The target is a glycosyltransferase; the sequence used here may be one domain of it.

Target sequence: MTHTIGIVAHTKRAEQAHRLMETVGAAYMSIDNGTLGCETNHRKVWQHLTRHNTNWLVVLEDDAIPCNNFRDQLDAALAVAPTPVVSLYLGRERPREYQQRIAKAADTTAHWLTCRRLLHAVGIAIHADLVPHMLNQLPNGKPIDEAISAWARHQGHTIAYTWPSLIDHADTPSLTGRRGPAPGRVAWRHGDRDQWTSDTHPL

Starting binder, a 72-residue minibinder: MDAEGRALVEIDKPGLRGAVRLTAEDFWDLWNSVLDDPAYARSILRERARASGAEADRVLAILQRAARAERQ

Backbone model:
Amino acid sequence: MTHTIGIVAHTKRAEQAHRLMETVGAAYMSIDNGTLGCETNHRKVWQHLTRHNTNWLVVLEDDAIPCNNFRDQLDAALAVAPTPVVSLYLGRERPREYQQRIAKAADTTAHWLTCRRLLHAVGIAIHADLVPHMLNQLPNGKPIDEAISAWARHQGHTIAYTWPSLIDHADTPSLTGRRGPAPGRVAWRHGDRDQWTSDTHPL
Amino acid sequence: MDAEGRALVEIDKPGLRGAVRLTAEDFWDLWNSVLDDPAYARSILRERARASGAEADRVLAILQRAARAERQ
Repeated sequence: MTHTIGIVAHTKRAEQAHRLMETVGAAYMSIDNGTLGCETNHRKVWQHLTRHNTNWLVVLEDDAIPCNNFRDQLDAALAVAPTPVVSLYLGRERPREYQQRIAKAADTTAHWLTCRRLLHAVGIAIHADLVPHMLNQLPNGKPIDEAISAWARHQGHTIAYTWPSLIDHADTPSLTGRRGPAPGRVAWRHGDRDQWTSDTHPL
Repeated sequence: MDAEGRALVEIDKPGLRGAVRLTAEDFWDLWNSVLDDPAYARSILRERARASGAEADRVLAILQRAARAERQ
């Protein structure tokens, strides 16, 4: 395997998270009852993954929905990833300012959509060489996707989104204190490919 | 992963020192037992995770509350 997967989980979804762990072959899962908090739990998972020797470190949230043959898809995509910071999910509805840009790009034949911002935390893959520095430099006091996004911008790394998304998002109520699910908070396109290329289309 | 390449689960519990660590297989046994066989669940925490009696009791209570909520 060229990647190691860790899962950020909450006790309220412990059974779902364990099934995800089995399905994707995750090496590590950190379960929080809410007192640790989402940002700290993500940092803990990233920190744990640095002890592994694979080329890519991958963090999934416990409500991630993997595509068919996810482990093989992930290996194939990451082998040709055009940047060292990858999102496995690109969602509808949020952030609203990106929705028209995604819609305009939706007919592309490219296998990757790119932009300067990391928009989601549902599934993130980062080349292992970068993760220790990222953890040392991550800004505090913001959601983990925003923290990684800021770090990546300062390092000059563009974010690459798999197209289609290899990870979908379950449309269930938020566990972080936000009001219930926003209808349509799911991937624009969820699926897999017979082969992956490095071809990109900017958002 | 542990030394044998088996997946690792950590259960965080602020207010207690450290985290409880289990293989994924032991976690699944623990989770399925917390309501139906709490003595067995406690033994997993004591023997497999090497938790103290106080730590095992606290983690067991946390997991029981979560299991009741999820199964309802």

Every structure described below, and every gain, loss or lack of change, is a computational estimate and not a laboratory measurement.

## Round 1: Trp31Ala

The substitution was Trp31Ala, in the binder's first helix. In the starting design, the parent sequence for this round, Trp31 lay against Ala14 on a helix of the target.

Against the parent sequence, Trp31Ala was predicted to leave a poorer binder, and it was not carried forward. The model gave no reliable placement for the variant, so no new contacts can be described. The likely reason is size: alanine is far too small to fill the space of a tryptophan ring system, and the contact with Ala14 probably went with it.

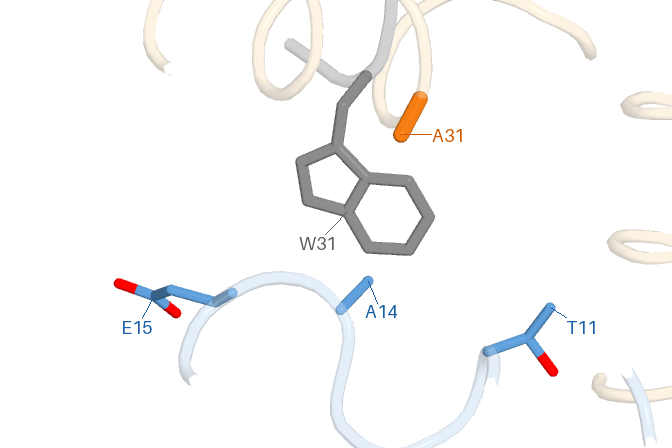
Close-up of Trp31Ala near target residues Thr11, Ala14 and Glu15, with the old side chain in gray, the new one in orange and the target's residues in blue. Throughout, dashed lines are the polar contacts of just the one model drawn; the text goes by what most predictions agree on, which may be fewer bonds.

## Round 2: Val9Ile + Pro14Asn

Two substitutions were made together on the starting design. Val9 sits in the binder's first strand and packed against Met21, Met29 and Ile31 of the target. Pro14, in the loop after that strand, rested on the target's Thr35 and Leu36.

The variant Val9Ile + Pro14Asn, scored against the target, showed a predicted loss in affinity, and the parent sequence stayed as it was. The modelled complex was too uncertain to read contacts from. Isoleucine is bulkier than valine, and asparagine is more polar than proline, so either change could have hurt. With both made at once, the loss can't be assigned to one of them.

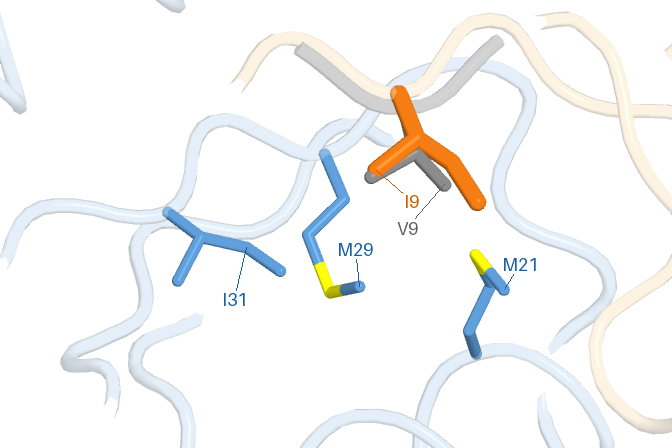
Close-up of Val9Ile, with target residues Met21, Met29 and Ile31.

## Round 3: Phe27Ile

The substitution was Phe27Ile, in the first helix. Phe27 of the starting design packed on two target residues, His18 from a helix and Ile31 from a strand.

The predicted effect of Phe27Ile on affinity was detrimental, and the substitution was dropped. Again the model did not settle on a dependable pose. Isoleucine is still hydrophobic, so greasiness alone seems not to be enough here. The inference is that the site depends on the larger, flat aromatic ring.

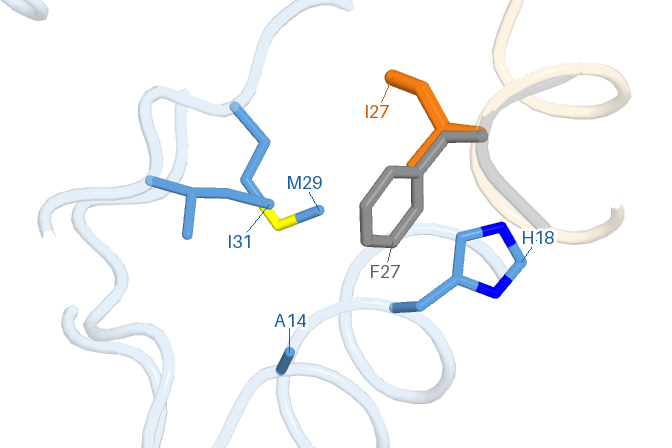
Close-up of Phe27Ile, laid onto the earlier design's pose, with target residues Ala14, His18, Met29 and Ile31.

## Round 4: Met1Gln

The substitution was Met1Gln, at the very start of the binder, in a loop. Met1 had packed against the target's Ala27.

Binding was predicted to be unchanged relative to the parent sequence, and the starting design was kept. In the model, Gln1 paired backbone to backbone with Ala27, made a further backbone hydrogen bond to His48, and packed on His52. Elsewhere, the binder's Asp12 lost its salt bridge with the target's Lys44, came near the like-charged Asp32, and gained a hydrogen bond to Thr35. These gains and losses may roughly cancel, which would suit a flat result.

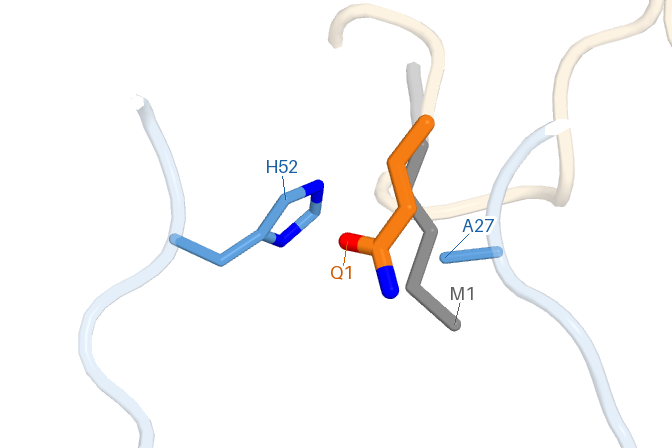
Close-up of Met1Gln, with target residues Ala27 and His52.

## Round 5: Asp12Leu

The substitution was Asp12Leu, near the end of the first strand. In the starting design Asp12 paired through its backbone with the target's Ile31, packed on Leu36 and Lys44, and formed a salt bridge with Lys44.

Against the parent sequence, Asp12Leu was predicted to leave a poorer binder, so aspartate stayed. No trustworthy pose came out of the model. Leucine carries no charge and cannot form a hydrogen bond through its side chain, so it probably offered nothing to match the polar target residues around it.

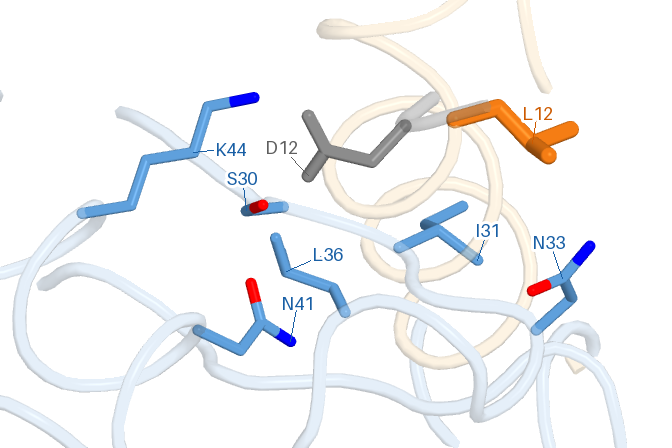
Close-up of Asp12Leu, laid onto the earlier design's pose, with target residues including Ile31, Leu36 and Lys44.

## Round 6: Ala7Pro

The substitution was Ala7Pro, in the loop just before the first strand. Ala7 had packed on the target's Ala27.

Variant Ala7Pro, scored against the target, showed a large predicted gain in affinity. It was carried forward and became the parent sequence. The direct contacts hardly account for this: Pro7 only grazed Met21, Ala26 and Ala27. Met1 gained a backbone hydrogen bond to His48, while Asp12 lost its salt bridge and packing with Lys44. One possible reason is that proline, with its restricted backbone, held the loop in a shape that suits the neighboring strand.

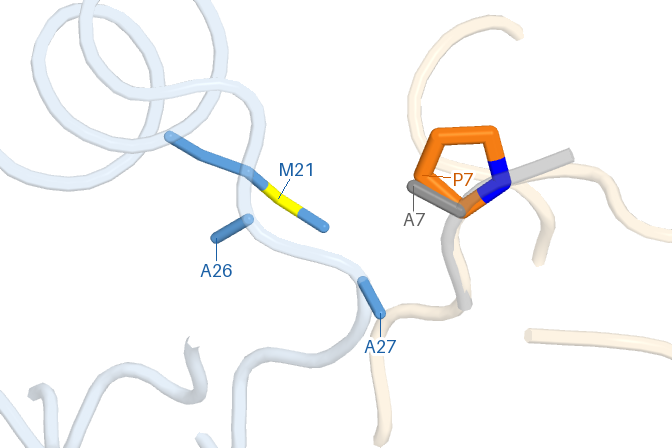
Close-up of Ala7Pro, with target residues Met21, Ala26 and Ala27.

## Round 7: Ala24Ser

The substitution was Ala24Ser, on the first helix, now made on the Ala7Pro design. Ala24 made a backbone hydrogen bond to the target's His18 and packed on Met21.

The expected effect of Ala24Ser on affinity was none, and the parent sequence kept its alanine. Ser24 held both earlier contacts and added a side-chain hydrogen bond to His18. Serine is only slightly larger than alanine, so it fitted easily, but the extra polar contact appears to have brought no net benefit.

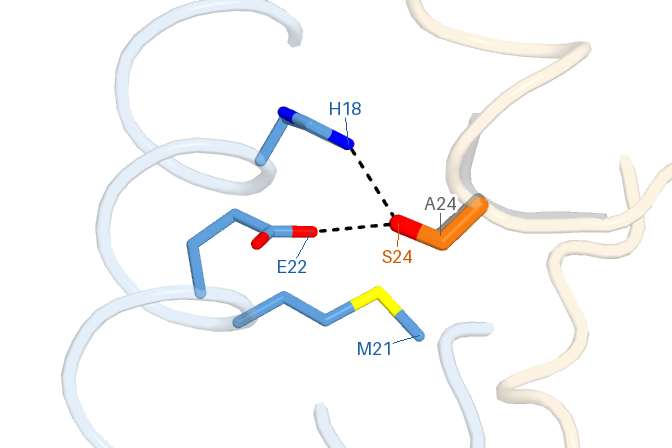
Close-up of Ala24Ser, with target residues His18, Met21 and Glu22.

## Round 8: Leu8Glu

The substitution was Leu8Glu, at the start of the first strand. Leu8 paired backbone to backbone with the target's Ala27 and Met29, and its side chain packed on Tyr28.

Binding was predicted to be greatly weakened relative to the parent sequence, and Leu8Glu was not kept. The backbone pairing survived in the model, but the packing on Tyr28 disappeared, as did Met1's backbone hydrogen bond to His48. A charged glutamate is a poor substitute for a hydrophobic side chain against an aromatic ring, which probably explains much of the loss.

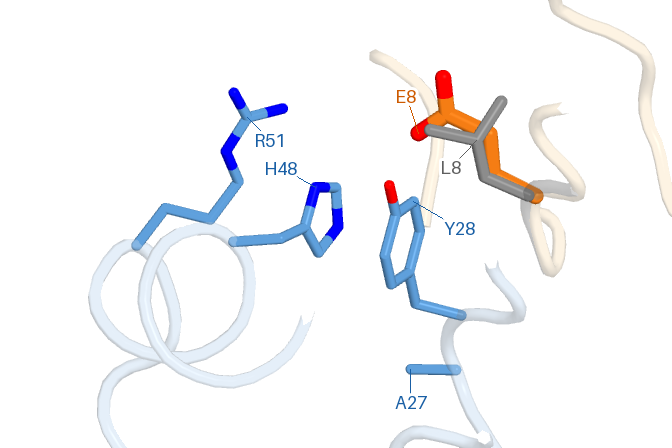
Close-up of Leu8Glu, with target residues Ala27, Tyr28, His48 and Arg51.

## Round 9: Leu8Ile + Glu10Lys

Two first-strand substitutions were made together. Leu8 had the contacts just described. Glu10 hydrogen-bonded to and packed on the target's Tyr28, paired through its backbone with Met29 and Ile31, and formed a salt bridge with Lys44.

Against the parent sequence, Leu8Ile + Glu10Lys was predicted to leave a much poorer binder, and neither change was retained. The model offered no pose firm enough to interpret. Lysine at position 10 would put a positive charge near the target's Lys44, where a negative one had been, and that is a plausible cause. The pairing of changes leaves Leu8Ile's share unknown.

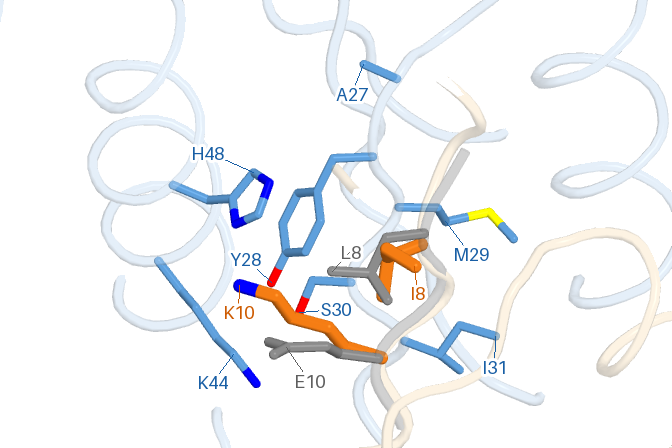
Close-up of Glu10Lys and Leu8Ile, laid onto the earlier design's pose, with target residues including Tyr28, Met29, Ile31 and Lys44.

## Round 10: Phe27Leu

The substitution was Phe27Leu, returning to the first helix. In the parent sequence Phe27 packed on His18, Met29 and Ile31 of the target.

Variant Phe27Leu, scored against the target, showed a large predicted loss in affinity, so phenylalanine remained. As with isoleucine at this position, the placement was too unsure to list contacts. Leucine is hydrophobic but not aromatic, which again points to the ring as the feature that matters.

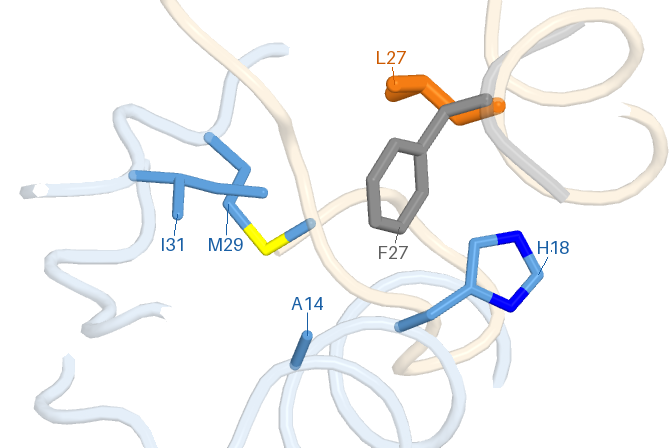
Close-up of Phe27Leu, laid onto the earlier design's pose, with target residues Ala14, His18, Met29 and Ile31.

## Round 11: Met1Phe + Phe27Tyr

Two substitutions were combined. Met1 paired backbone to backbone with the target's Ala27, packed on it, and made a backbone hydrogen bond to His48. Phe27 packed on His18, Met29 and Ile31.

The predicted effect of Met1Phe + Phe27Tyr on affinity was strongly detrimental, and both were discarded. The model could not place the binder with confidence. Tyrosine keeps the ring but adds a polar hydroxyl, which may sit badly near Met29 and Ile31. Met1Phe may equally be to blame, since neither change was tried alone.

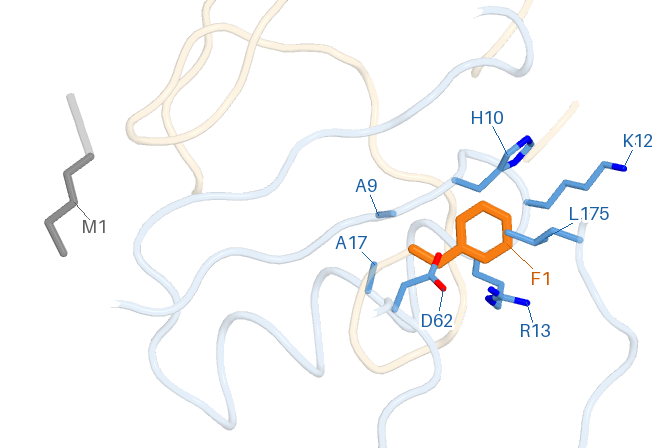
Close-up of Met1Phe, laid onto the earlier design's pose, with target residues including His10, Lys12, Arg13 and Ala17.

## Round 12: Asp12Tyr + Trp28Leu

This round changed one strand residue and one helix residue. Asp12 paired through its backbone with the target's Ile31, made a backbone hydrogen bond to Asn33 and another hydrogen bond to Thr35, and packed on Leu36. Trp28, on the first helix, packed on Glu15 and His18.

Binding was predicted to be far weaker than in the parent sequence, which was left unchanged. Tyr12 kept the Ile31 pairing and packed on Thr35 and Leu36, but lost the hydrogen bonds to Asn33 and Thr35. Leu28 still touched His18 but no longer Glu15. Leucine's smaller side chain covers less than tryptophan's, though the two losses cannot be separated.

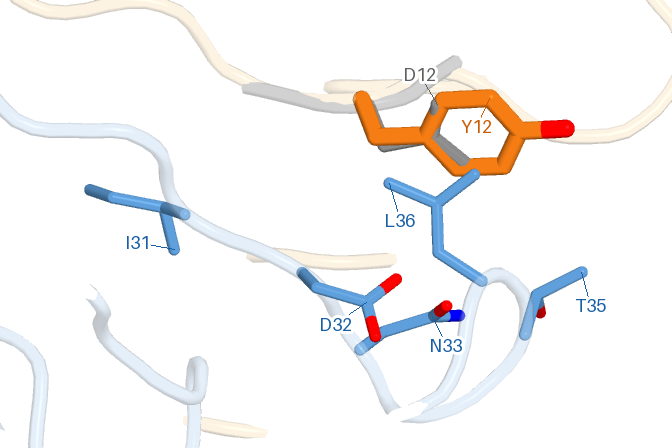
Close-up of Asp12Tyr, with target residues Ile31, Asp32, Asn33, Thr35 and Leu36.

## Round 13: Leu8Val + Asp12His

Both substitutions were in the first strand. Leu8 paired with Ala27 and Met29 through its backbone and packed on Tyr28; Asp12 had the contacts given in the previous round.

Against the parent sequence, Leu8Val + Asp12His was predicted to leave a better binder, and both changes were carried forward. Val8 kept all of Leu8's contacts. His12 kept the Ile31 pairing, the hydrogen bond to Thr35 and the packing on Leu36, but not the bond to Asn33. Histidine removes a negative charge close to the target's Asp32 while staying polar, a reasonable explanation, although Leu8Val may have contributed.

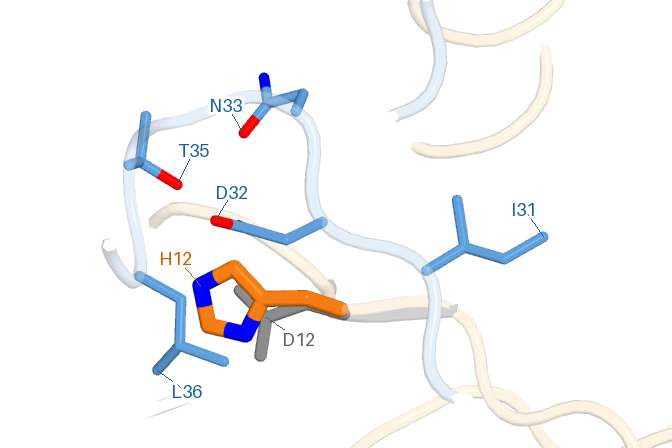
Close-up of Asp12His, with target residues Ile31, Asp32, Asn33, Thr35 and Leu36.

## Round 14: Leu16Pro

The substitution was Leu16Pro, in a binder loop beyond the first strand. Leu16 made no steady contact with the target.

Variant Leu16Pro, scored against the target, showed a predicted gain in affinity, and it joined the parent sequence. Pro16 did not touch the target either. The modelled changes were at His12, which gained a hydrogen bond to Ser30 and packing on Asp32 and Lys44 while losing its hydrogen bond to Thr35. The contacts do not show how position 16 would cause this.

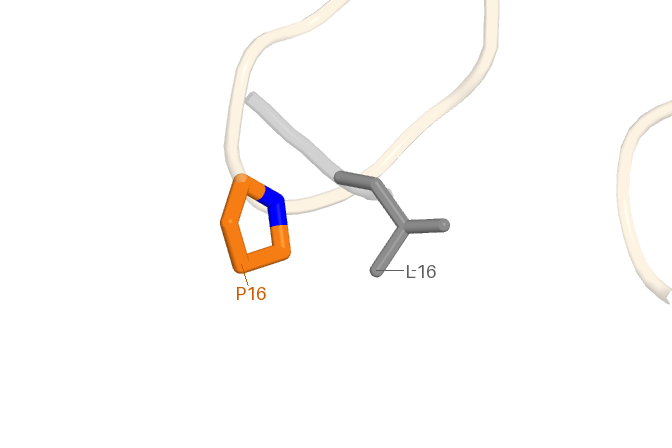
Close-up of Leu16Pro, where no target residue is close enough to be drawn.

## Round 15: Glu10Ile + Ile62Val

The last pair joined a first-strand residue to one in the third helix. Glu10 hydrogen-bonded to and packed on the target's Tyr28 and paired through its backbone with Met29 and Ile31. Ile62 packed on Asn33.

The predicted effect of Glu10Ile + Ile62Val on affinity was strongly detrimental, and neither was adopted. Ile10 kept the backbone pairing but swapped its Tyr28 contacts for packing on His48. Val62 still packed on Asn33. The lost hydrogen bond to Tyr28, which isoleucine's side chain cannot make, is the likelier cause, but the test does not isolate it.

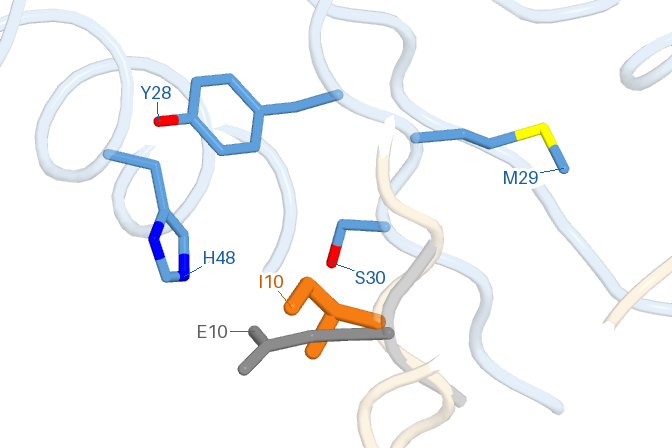
Close-up of Glu10Ile, with target residues Tyr28, Met29, Ser30 and His48.

## The final design

The best design overall was the one reached in round 14. It carries Ala7Pro, Leu8Val, Asp12His and Leu16Pro, and is predicted to bind far better than the starting design.

Final binder: MDAEGRPVVEIHKPGPRGAVRLTAEDFWDLWNSVLDDPAYARSILRERARASGAEADRVLAILQRAARAERQ

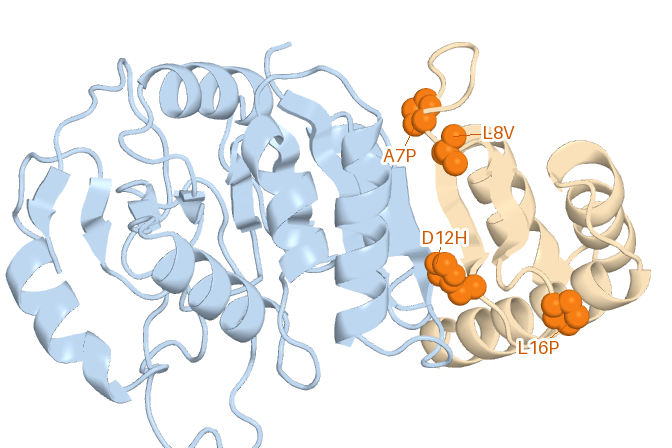
The whole final complex, with the target in pale blue, the binder in pale orange, and the side chains that differ from the start as orange spheres.

## What this target wants from a binder

The predictions favor a binder whose first strand pairs with the target strand running from Tyr28 to Ile31, with its first helix lying against His18 and its neighbors.

On the strand, position 8 should be hydrophobic to pack on Tyr28: valine was accepted within a favorable pair, while glutamate alone was predicted to be very costly. Position 10 appears to want glutamate, which can hydrogen-bond to Tyr28; lysine and isoleucine both appeared in much poorer variants, though never alone. Position 12 seems to favor a polar side chain able to hydrogen-bond. Histidine came with a gain, leucine alone was worse, and tyrosine was in a poor pair. The salt bridge to Lys44 looks dispensable, since the best designs lack it.

On the helix, position 27 calls for phenylalanine. Isoleucine and leucine each failed alone in the predictions, and tyrosine did so alongside another change. Tryptophan at 31 should be kept, and probably at 28 too, though that was tested only in a pair. Position 24 tolerates alanine or serine, and position 1 tolerates methionine or glutamine.

Proline at loop positions 7 and 16 was predicted to help, each on its own, despite little or no direct contact with the target. Loops beside the interface therefore deserve attention as well as the residues that touch it. The main things to avoid are charge against Tyr28 at position 8 and trimming the helix's large aromatic side chains.